Binder design against RuvC

The target is the bacterial crossover junction endodeoxyribonuclease RuvC.

Target sequence: MRVLAFDPGFERLGIAIVEKVGGKEVLLHSECVRTSAKLTFPQRLAELGVAVQATIDAWQPGCVAVESVFFEKNAKTAMDVAAVRGMLLYIASSVGLPAHEYTPLQVKVAITGYGKSDKAAIAAMIPRLVTIPEKKRLDDEMDAIAVGLTCLASNKFI

Starting minibinder: SDEEEEKYAEFRIKNLRQAIREMEEEIAEEEASPDANSPEGRAKIKSDKEFLEGLKEGLDHLLAKRARIRARMAAQ

Predicted starting complex, target first:
Amino acid sequence: MRVLAFDPGFERLGIAIVEKVGGKEVLLHSECVRTSAKLTFPQRLAELGVAVQATIDAWQPGCVAVESVFFEKNAKTAMDVAAVRGMLLYIASSVGLPAHEYTPLQVKVAITGYGKSDKAAIAAMIPRLVTIPEKKRLDDEMDAIAVGLTCLASNKFI
Amino acid sequence: SDEEEEKYAEFRIKNLRQAIREMEEEIAEEEASPDANSPEGRAKIKSDKEFLEGLKEGLDHLLAKRARIRARMAAQ
Repeated sequence: MRVLAFDPGFERLGIAIVEKVGGKEVLLHSECVRTSAKLTFPQRLAELGVAVQATIDAWQPGCVAVESVFFEKNAKTAMDVAAVRGMLLYIASSVGLPAHEYTPLQVKVAITGYGKSDKAAIAAMIPRLVTIPEKKRLDDEMDAIAVGLTCLASNKFI
Repeated sequence: SDEEEEKYAEFRIKNLRQAIREMEEEIAEEEASPDANSPEGRAKIKSDKEFLEGLKEGLDHLLAKRARIRARMAAQ
């Protein structure tokens, strides 16, 4: 099963494509999508949606994985992230892709084995779980990879 | 190589066993919480239990894979 995974951010949308090949996790693609701050909120959201659809068309995933949001840290950021999550779930549903949601705790536990690990611990663990050809990636990109690997670890259909 | 695959399987099994223990402890804490019977608490417990079952199935898969690798190595 090929997983299209997201770290849902409005300013930075993390995207990853991961799958098992021969029983081993493989990173096929990752990127961080940004949009112009000069565009209106709906225009920026539409550009993110175009990028997501293009990724679906190019990689033909079998499911979508998205991290659950925390609304307690920043009200405006939480609302923007919720809008991006809504868009992602809509696109997945509209093209018949099952969507799986994972909490930050679930991601941390799946990647590191510990629910209180930080981003540095997750980033250090990812190269041990999957072959990644480049060393310089944005945090949002690494977070999307972590979500994808979490789906591969916990989804019985993969 | 079969040796490299076996070492990777061992690493993943160890990691997944720790993840399962951590999730079991988290669920126990959630069930003991004053909020356990709220709609939000029940949803969190349900989600974490489903996630835990997925990890356990992943562990069963890894154990079976390790057994197949070891059988190949022993036949050589």

All structures and binding outcomes here are computer predictions, not measurements.

Does the swap K65W, in the binder's second helix, increase, decrease or leave unchanged the predicted binding? It increases it. K65 makes a hydrogen bond to the backbone of the target's G23, whereas W65 lies against G22, G23 and K24. Glycines leave the backbone exposed, which probably suits a broad, flat ring. Nearby, the binder's L55 moves from the target's S154 to A153, and its L62 meets G23. W65 is carried forward.

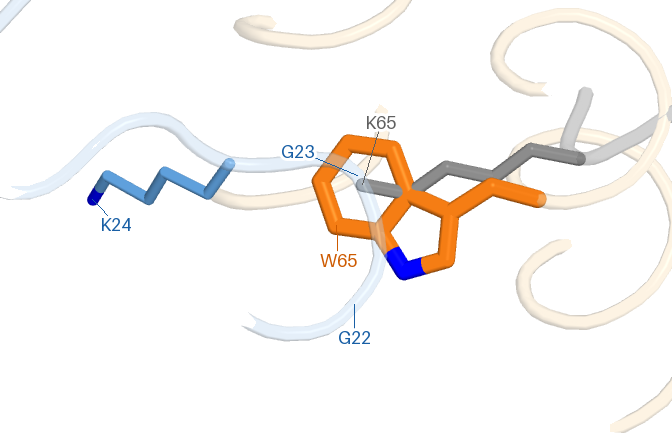
K65W beside the target's G22, G23 and K24, with the old side chain gray, the new one orange and target residues blue. Only one of the repeated predictions is pictured each time, with dashes for its possible hydrogen bonds; the text counts only contacts that most of the models share.

Compared with the best design so far, does E57R in the second helix improve predicted binding? Yes, it does. E57 only grazes the target's N155, and R57 brushes S154, N155 and K156. The binder's Y8 and L62 meanwhile lose packing against the target's L129 and G23, respectively, so the contacts do not explain the gain. R57 joins W65 in the best design so far.

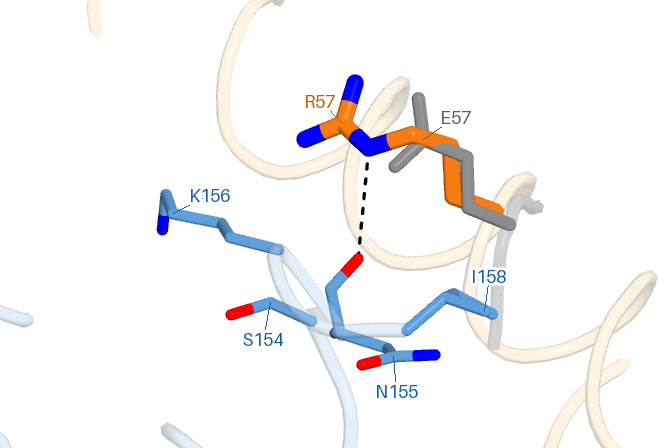
E57R with the target's S154, N155, K156 and I158.

What does M23S, in the binder's first helix, do to predicted binding? It impairs it. M23 rests against V109 on a target helix, and the short, polar serine hardly reaches it. Losing this hydrophobic cover is the likely cost, even though the binder's Y8 and N15 gain contacts elsewhere. M23 stays.

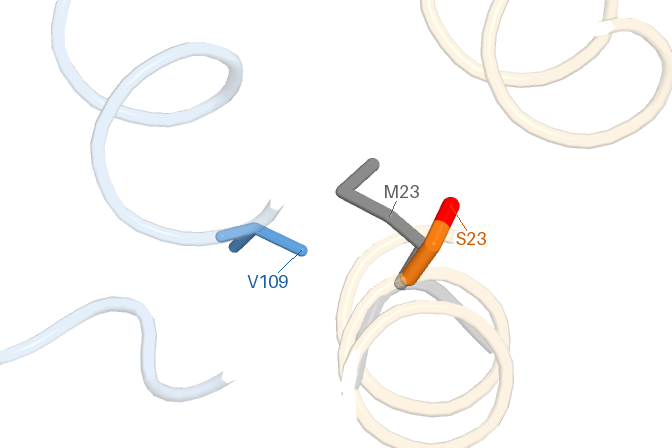
M23S with the target's V109.

Is a variant with E22K, in the first helix, predicted to bind more or less avidly than the best design so far? Less avidly. The binder's E22 lies against the target's V109, G113 and Y114 and hydrogen bonds to the backbone of G115. Lysine keeps only V109 and G113, and the binder's Q18 also loses Y114. Lysine cannot accept a hydrogen bond with its side chain, and its positive charge may be unwelcome near the target's K116. The swap is dropped.

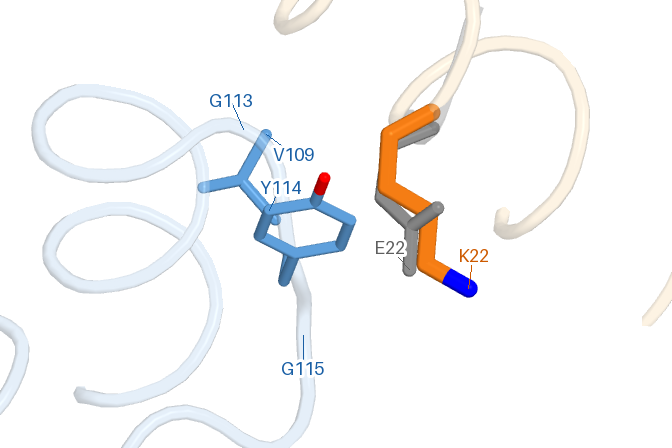
E22K with the target's V109, G113, Y114 and G115.

How would predicted binding shift if the second helix took on F51L? It would weaken sharply. The binder's F51 nestles among the target's Y102, Q106, T150 and S154, and with leucine no reliable bound arrangement emerges. Leucine is hydrophobic too, so the site seems to need the size or flat shape of the ring. F51 is retained.

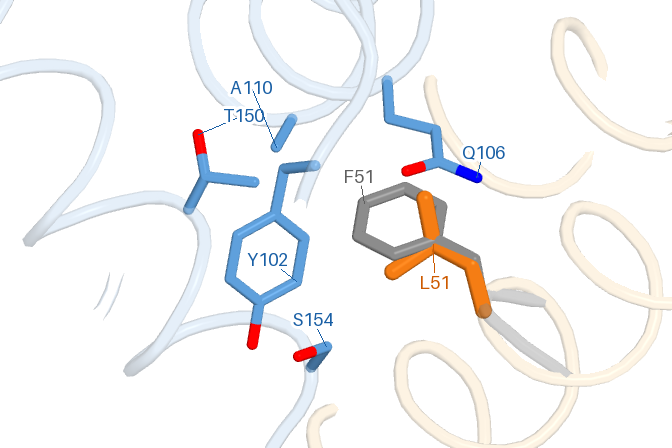
F51L laid onto the earlier design's pose, with the target's Y102, Q106, T150 and S154.

Is predicted binding raised, lowered or unchanged by K14E in the first helix? It is essentially unchanged. Neither side chain makes a lasting contact with the target, which is probably why reversing the charge matters so little. The binder keeps K14.

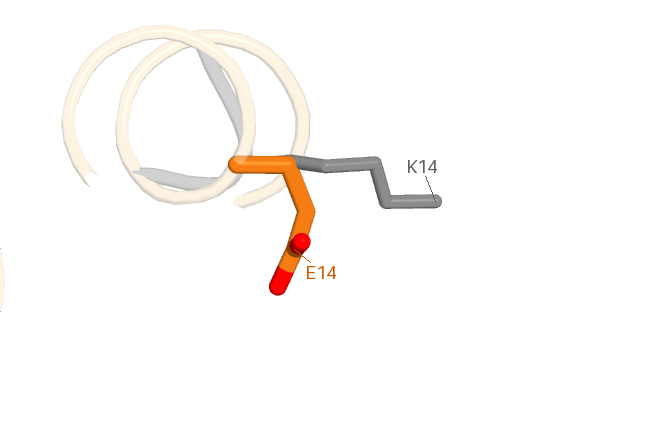
K14E, with no target residue close enough to be drawn.

Does H61Q, in the second helix, improve predicted binding over the best design so far? No, the two are on a par. H61 skims the target's K20, G22, G23 and N155, while glutamine forms a hydrogen bond to N155. Such a bond at the rim may do little more than replace one with water. H61 remains.

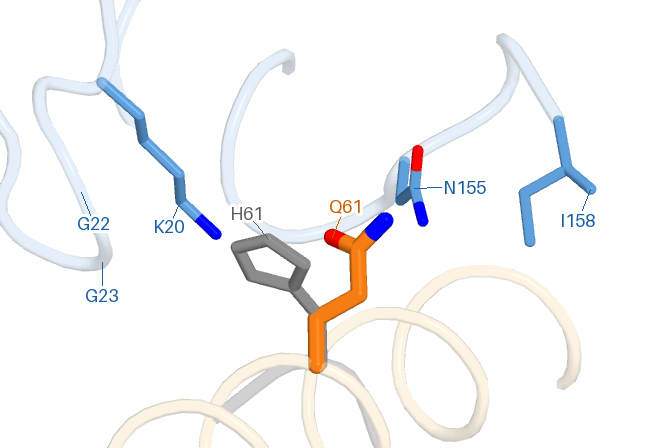
H61Q with the target's K20, G22, G23 and N155.

What does W65K, which restores the starting residue, do to predicted binding? It impairs it severely. The ring's contact with the target's G22, G23 and K24 gives way to a faint touch on the two glycines, and the binder's E22 loses the target's G113. With R57 now present, lysine does not recover its original hydrogen bond either. This supports the idea that broad cover of the loop is what counts, and W65 stays.

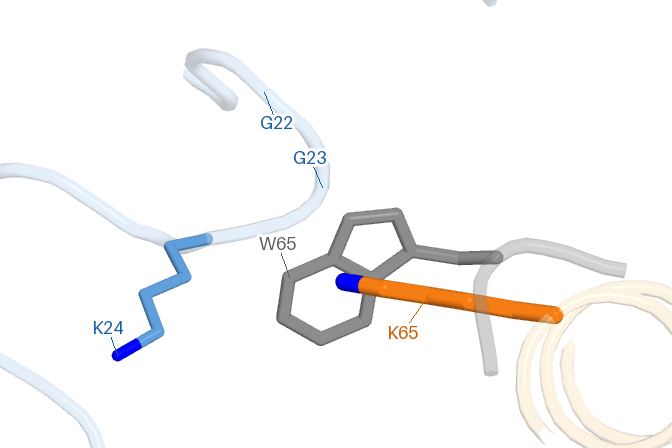
W65K with the target's G22, G23 and K24.

Is the W65I variant expected to bind more or less avidly than the best design so far? Less avidly. Isoleucine only just reaches the target's G22 and G23 and loses K24. Hydrophobic character alone is apparently not enough, since a short, branched side chain cannot spread over the loop as tryptophan does. This swap is set aside.

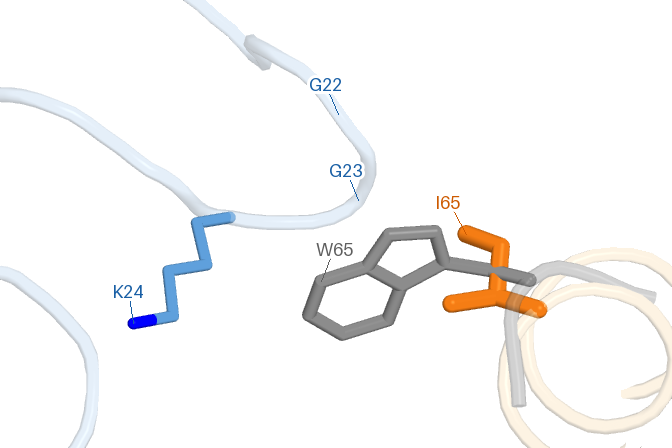
W65I with the target's G22, G23 and K24.

How would predicted binding shift with E22D in the binder? It would probably not shift. The shorter aspartate gives up the target's V109 and G113 but keeps Y114 and the hydrogen bond to the G115 backbone. The binder's Q18 loses its bond to G113, while its E26 and E29 form salt bridges with the target's K116. These gains and losses may cancel, and E22 is kept.

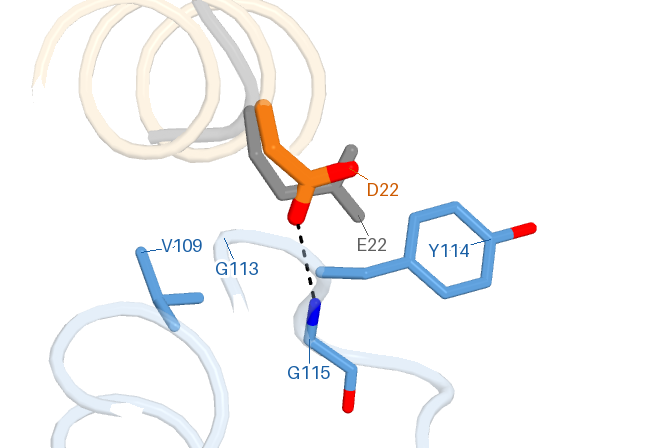
E22D with the target's V109, G113, Y114 and G115.

Does E22S increase, decrease or preserve predicted binding? It preserves it. The binder's S22 touches the target's V109 and hydrogen bonds to the backbone of G113 instead of G115, while the binder's Q18 loses its own bond to G113. Neither a negative charge nor the G115 bond is therefore essential. Glutamate, aspartate and serine each bond to this loop's backbone and lysine does not, which may explain the pattern. The design continues with E22.

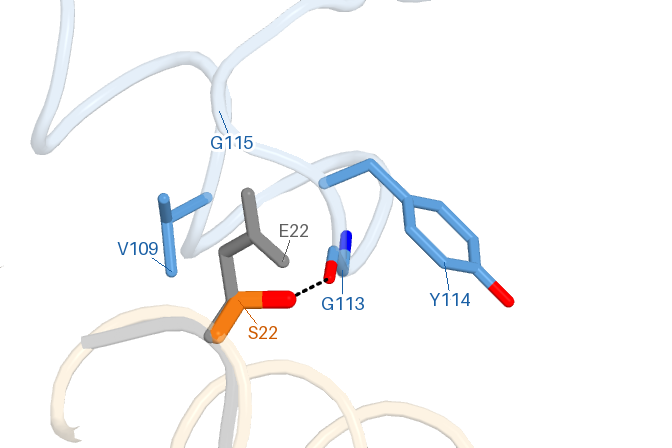
E22S with the target's V109, G113, Y114 and G115.

Does N15W, in the first helix, improve predicted binding over the best design so far? No, it declines. N15 sits loosely by the target's A110 through G113 and M125. Tryptophan adds a hydrogen bond to the I111 backbone and presses against T112 and M125. These added contacts do not explain a loss, though the large ring may be an awkward fit. N15 stays.

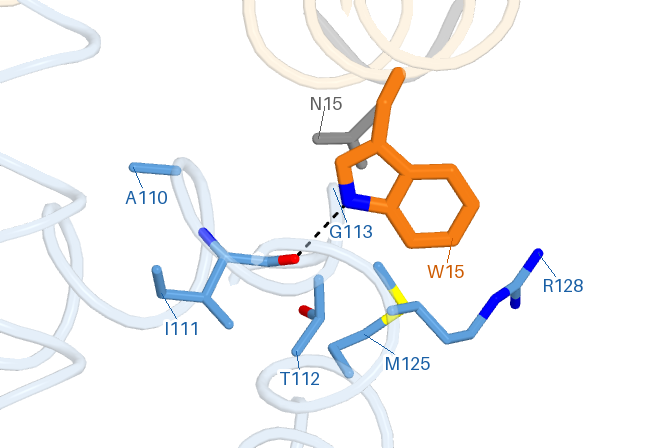
N15W with the target's A110, I111, T112, G113 and M125.

What does N15H do to predicted binding? It leaves it about the same. Histidine also bonds to the backbone of the target's I111, and it lies against I111, M125 and L129. The smaller ring seems easier to accommodate than tryptophan, yet its extra contacts bring no clear advantage over asparagine. It is not adopted.

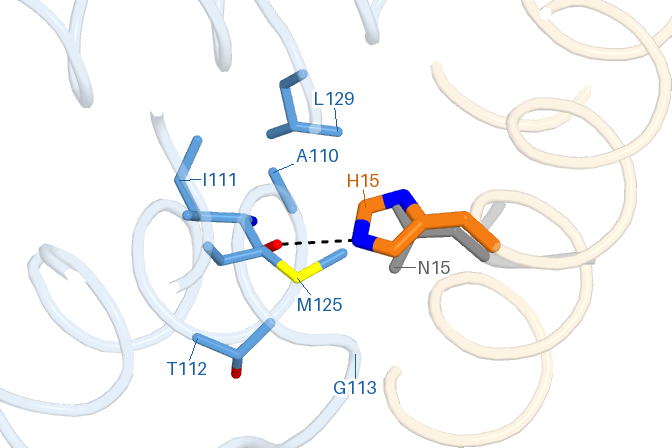
N15H with the target's I111, M125, L129 and neighbouring residues.

Is the F51K variant predicted to bind more or less avidly than the best design so far? Far less avidly. As with leucine, the model cannot place the binder with confidence. Lysine removes the ring from among the target's Y102, Q106, T150 and S154 and would bring a charge into that snug space. Both swaps point to F51 as an anchor, and it remains.

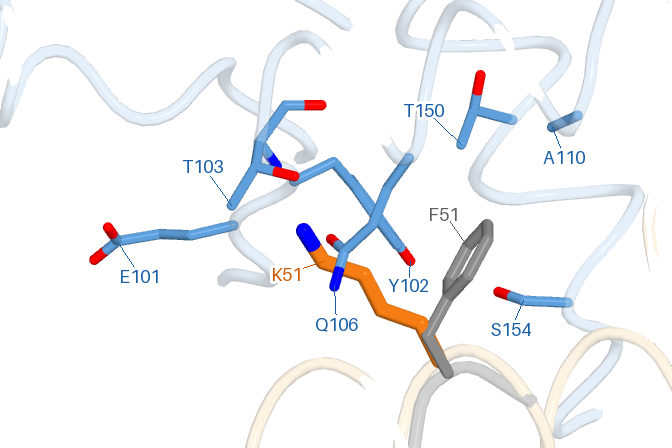
F51K laid onto the earlier design's pose, with the target's Y102, Q106, T150 and S154.

How would predicted binding shift if the first helix took on R12N? It would weaken greatly. The binder's R12 forms a salt bridge with the target's E25 and rests against L129, and the asparagine variant has no dependable docked position. A short, neutral side chain presumably can supply neither the charge pairing nor the long nonpolar stem. R12 is kept.

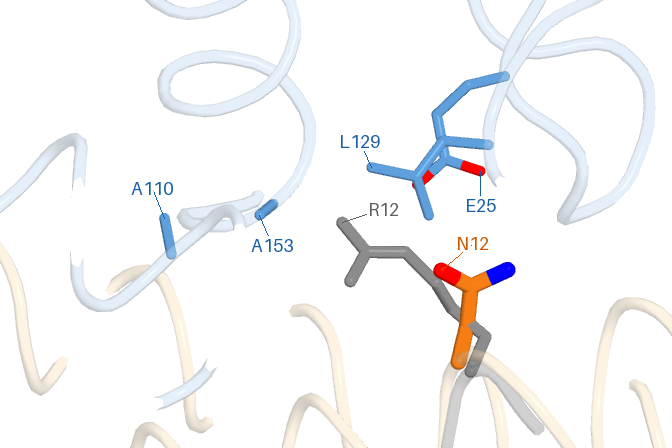
R12N laid onto the earlier design's pose, with the target's E25, A110, L129 and A153.

Is predicted binding increased, decreased or unchanged by M23W in the binder? It is decreased. Tryptophan keeps methionine's contact with the target's V109 and adds L105 and Q106, but the binder's S47 and D48 both lose their hydrogen bonds to Q106. The bulky ring probably disturbs that polar arrangement. With serine seemingly too small and tryptophan too large, M23 stays.

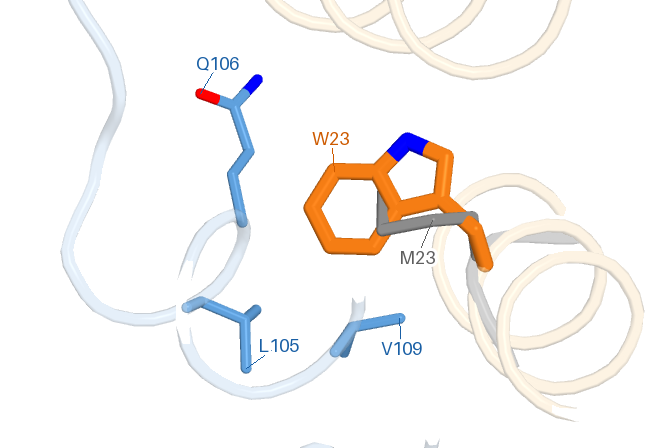
M23W with the target's L105, Q106 and V109.

Does L62T, in the second helix, improve predicted binding over the best design so far? No, it falls steeply, and no trustworthy complex is obtained. L62 makes only glancing contact with the target's G23, so the interface does not account for the drop. Threonine is less suited to helices and less hydrophobic than leucine, so it may unsettle the binder's own structure near W65. L62 is retained.

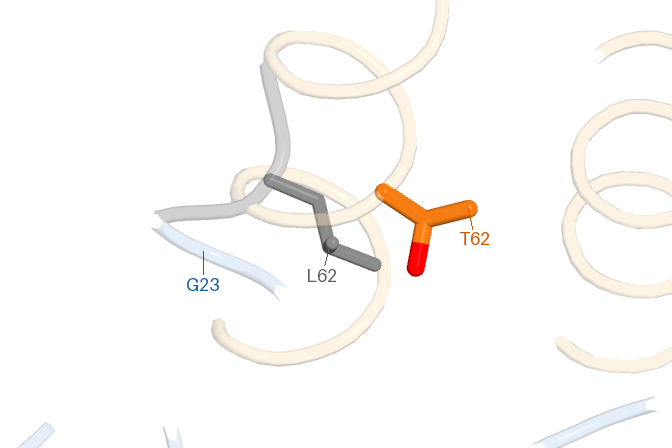
L62T with the target's G23.

What does R12T do to predicted binding? It impairs it badly. The binder settles into a different position, with T12 against the target's Y114 instead of E25 and L129. The binder's Y8 loses its bond to E25, and W65 loses the target's G22. Together with R12N, this suggests that arginine holds the binder in register, though its charge and its length are not tested separately. R12 remains.

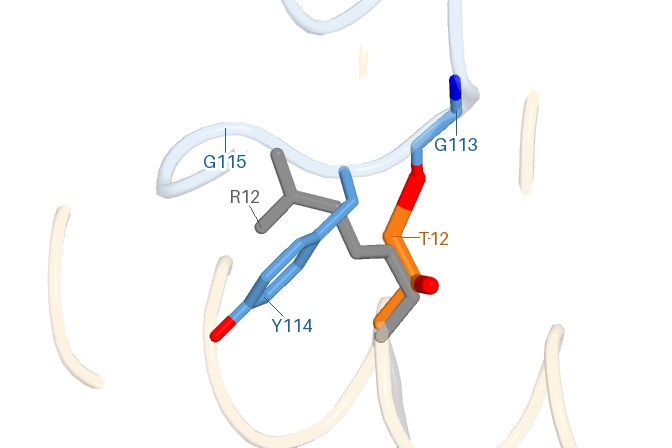
R12T with the old binder laid onto the new pose, beside the target's G113, Y114 and G115.

Is a variant with Y8L, in the first helix, expected to bind more or less avidly than the best design so far? About equally avidly. Leucine keeps tyrosine's contact with the target's K24 but loses the hydrogen bonds to E25 and the L129 backbone. The binder's R12, N15 and W65 gain bonds to the backbone of the target's A110, I111 and G22, respectively, which may compensate. Y8 is kept.

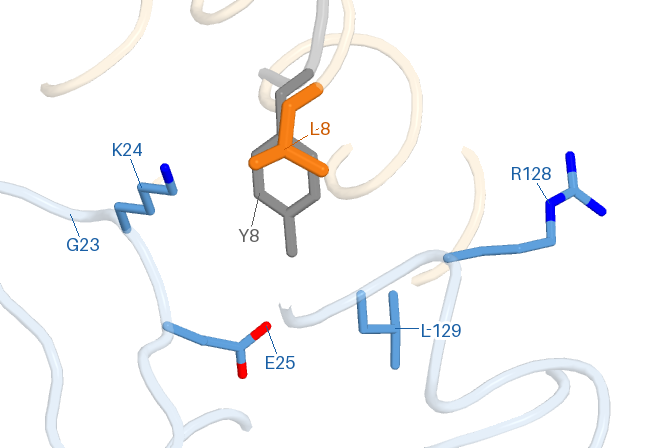
Y8L with the target's K24, E25, R128 and L129.

The best design overall carries K65W and E57R. It is predicted to bind better than the starting design, with a confidently modelled interface.

Final sequence: SDEEEEKYAEFRIKNLRQAIREMEEEIAEEEASPDANSPEGRAKIKSDKEFLEGLKRGLDHLLAWRARIRARMAAQ

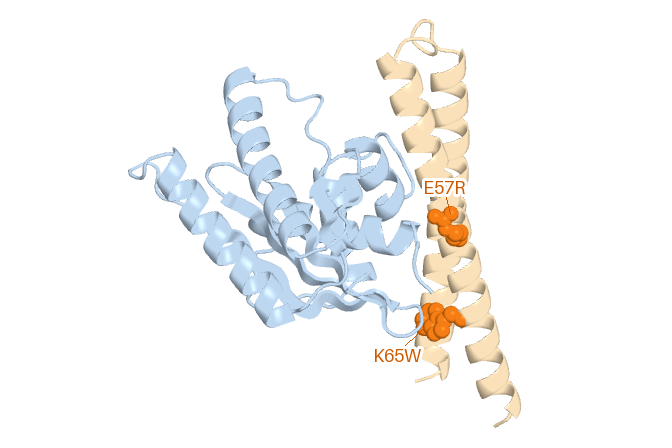
The whole final complex, with the target pale blue, the binder pale orange and the side chains that differ from the start as orange spheres.

For this target, the predictions favor three main anchors on the binder: arginine at 12, reaching the target's E25 and L129; phenylalanine at 51, among Y102, Q106, T150 and S154; and tryptophan at 65, across G22, G23 and K24. They also favor a medium-sized hydrophobic side chain at binder position 23, covering the target's V109 without crowding Q106, and a residue at 22 that can hydrogen bond to the backbone of the target's G113 to G115 loop. Arginine at 57 and leucine at 62 are preferred for reasons the contacts leave unclear. Binder positions 8, 14 and 61 tolerate the swaps tried, as does 15 with histidine.

The predictions argue against smaller replacements for the anchors, lysine at 22 or 51, serine at 23, threonine at 62, and tryptophan at 15 or 23. Added bulk is favored where it lies across the target's glycine loop, but extra contacts alone are no guarantee of better predicted binding.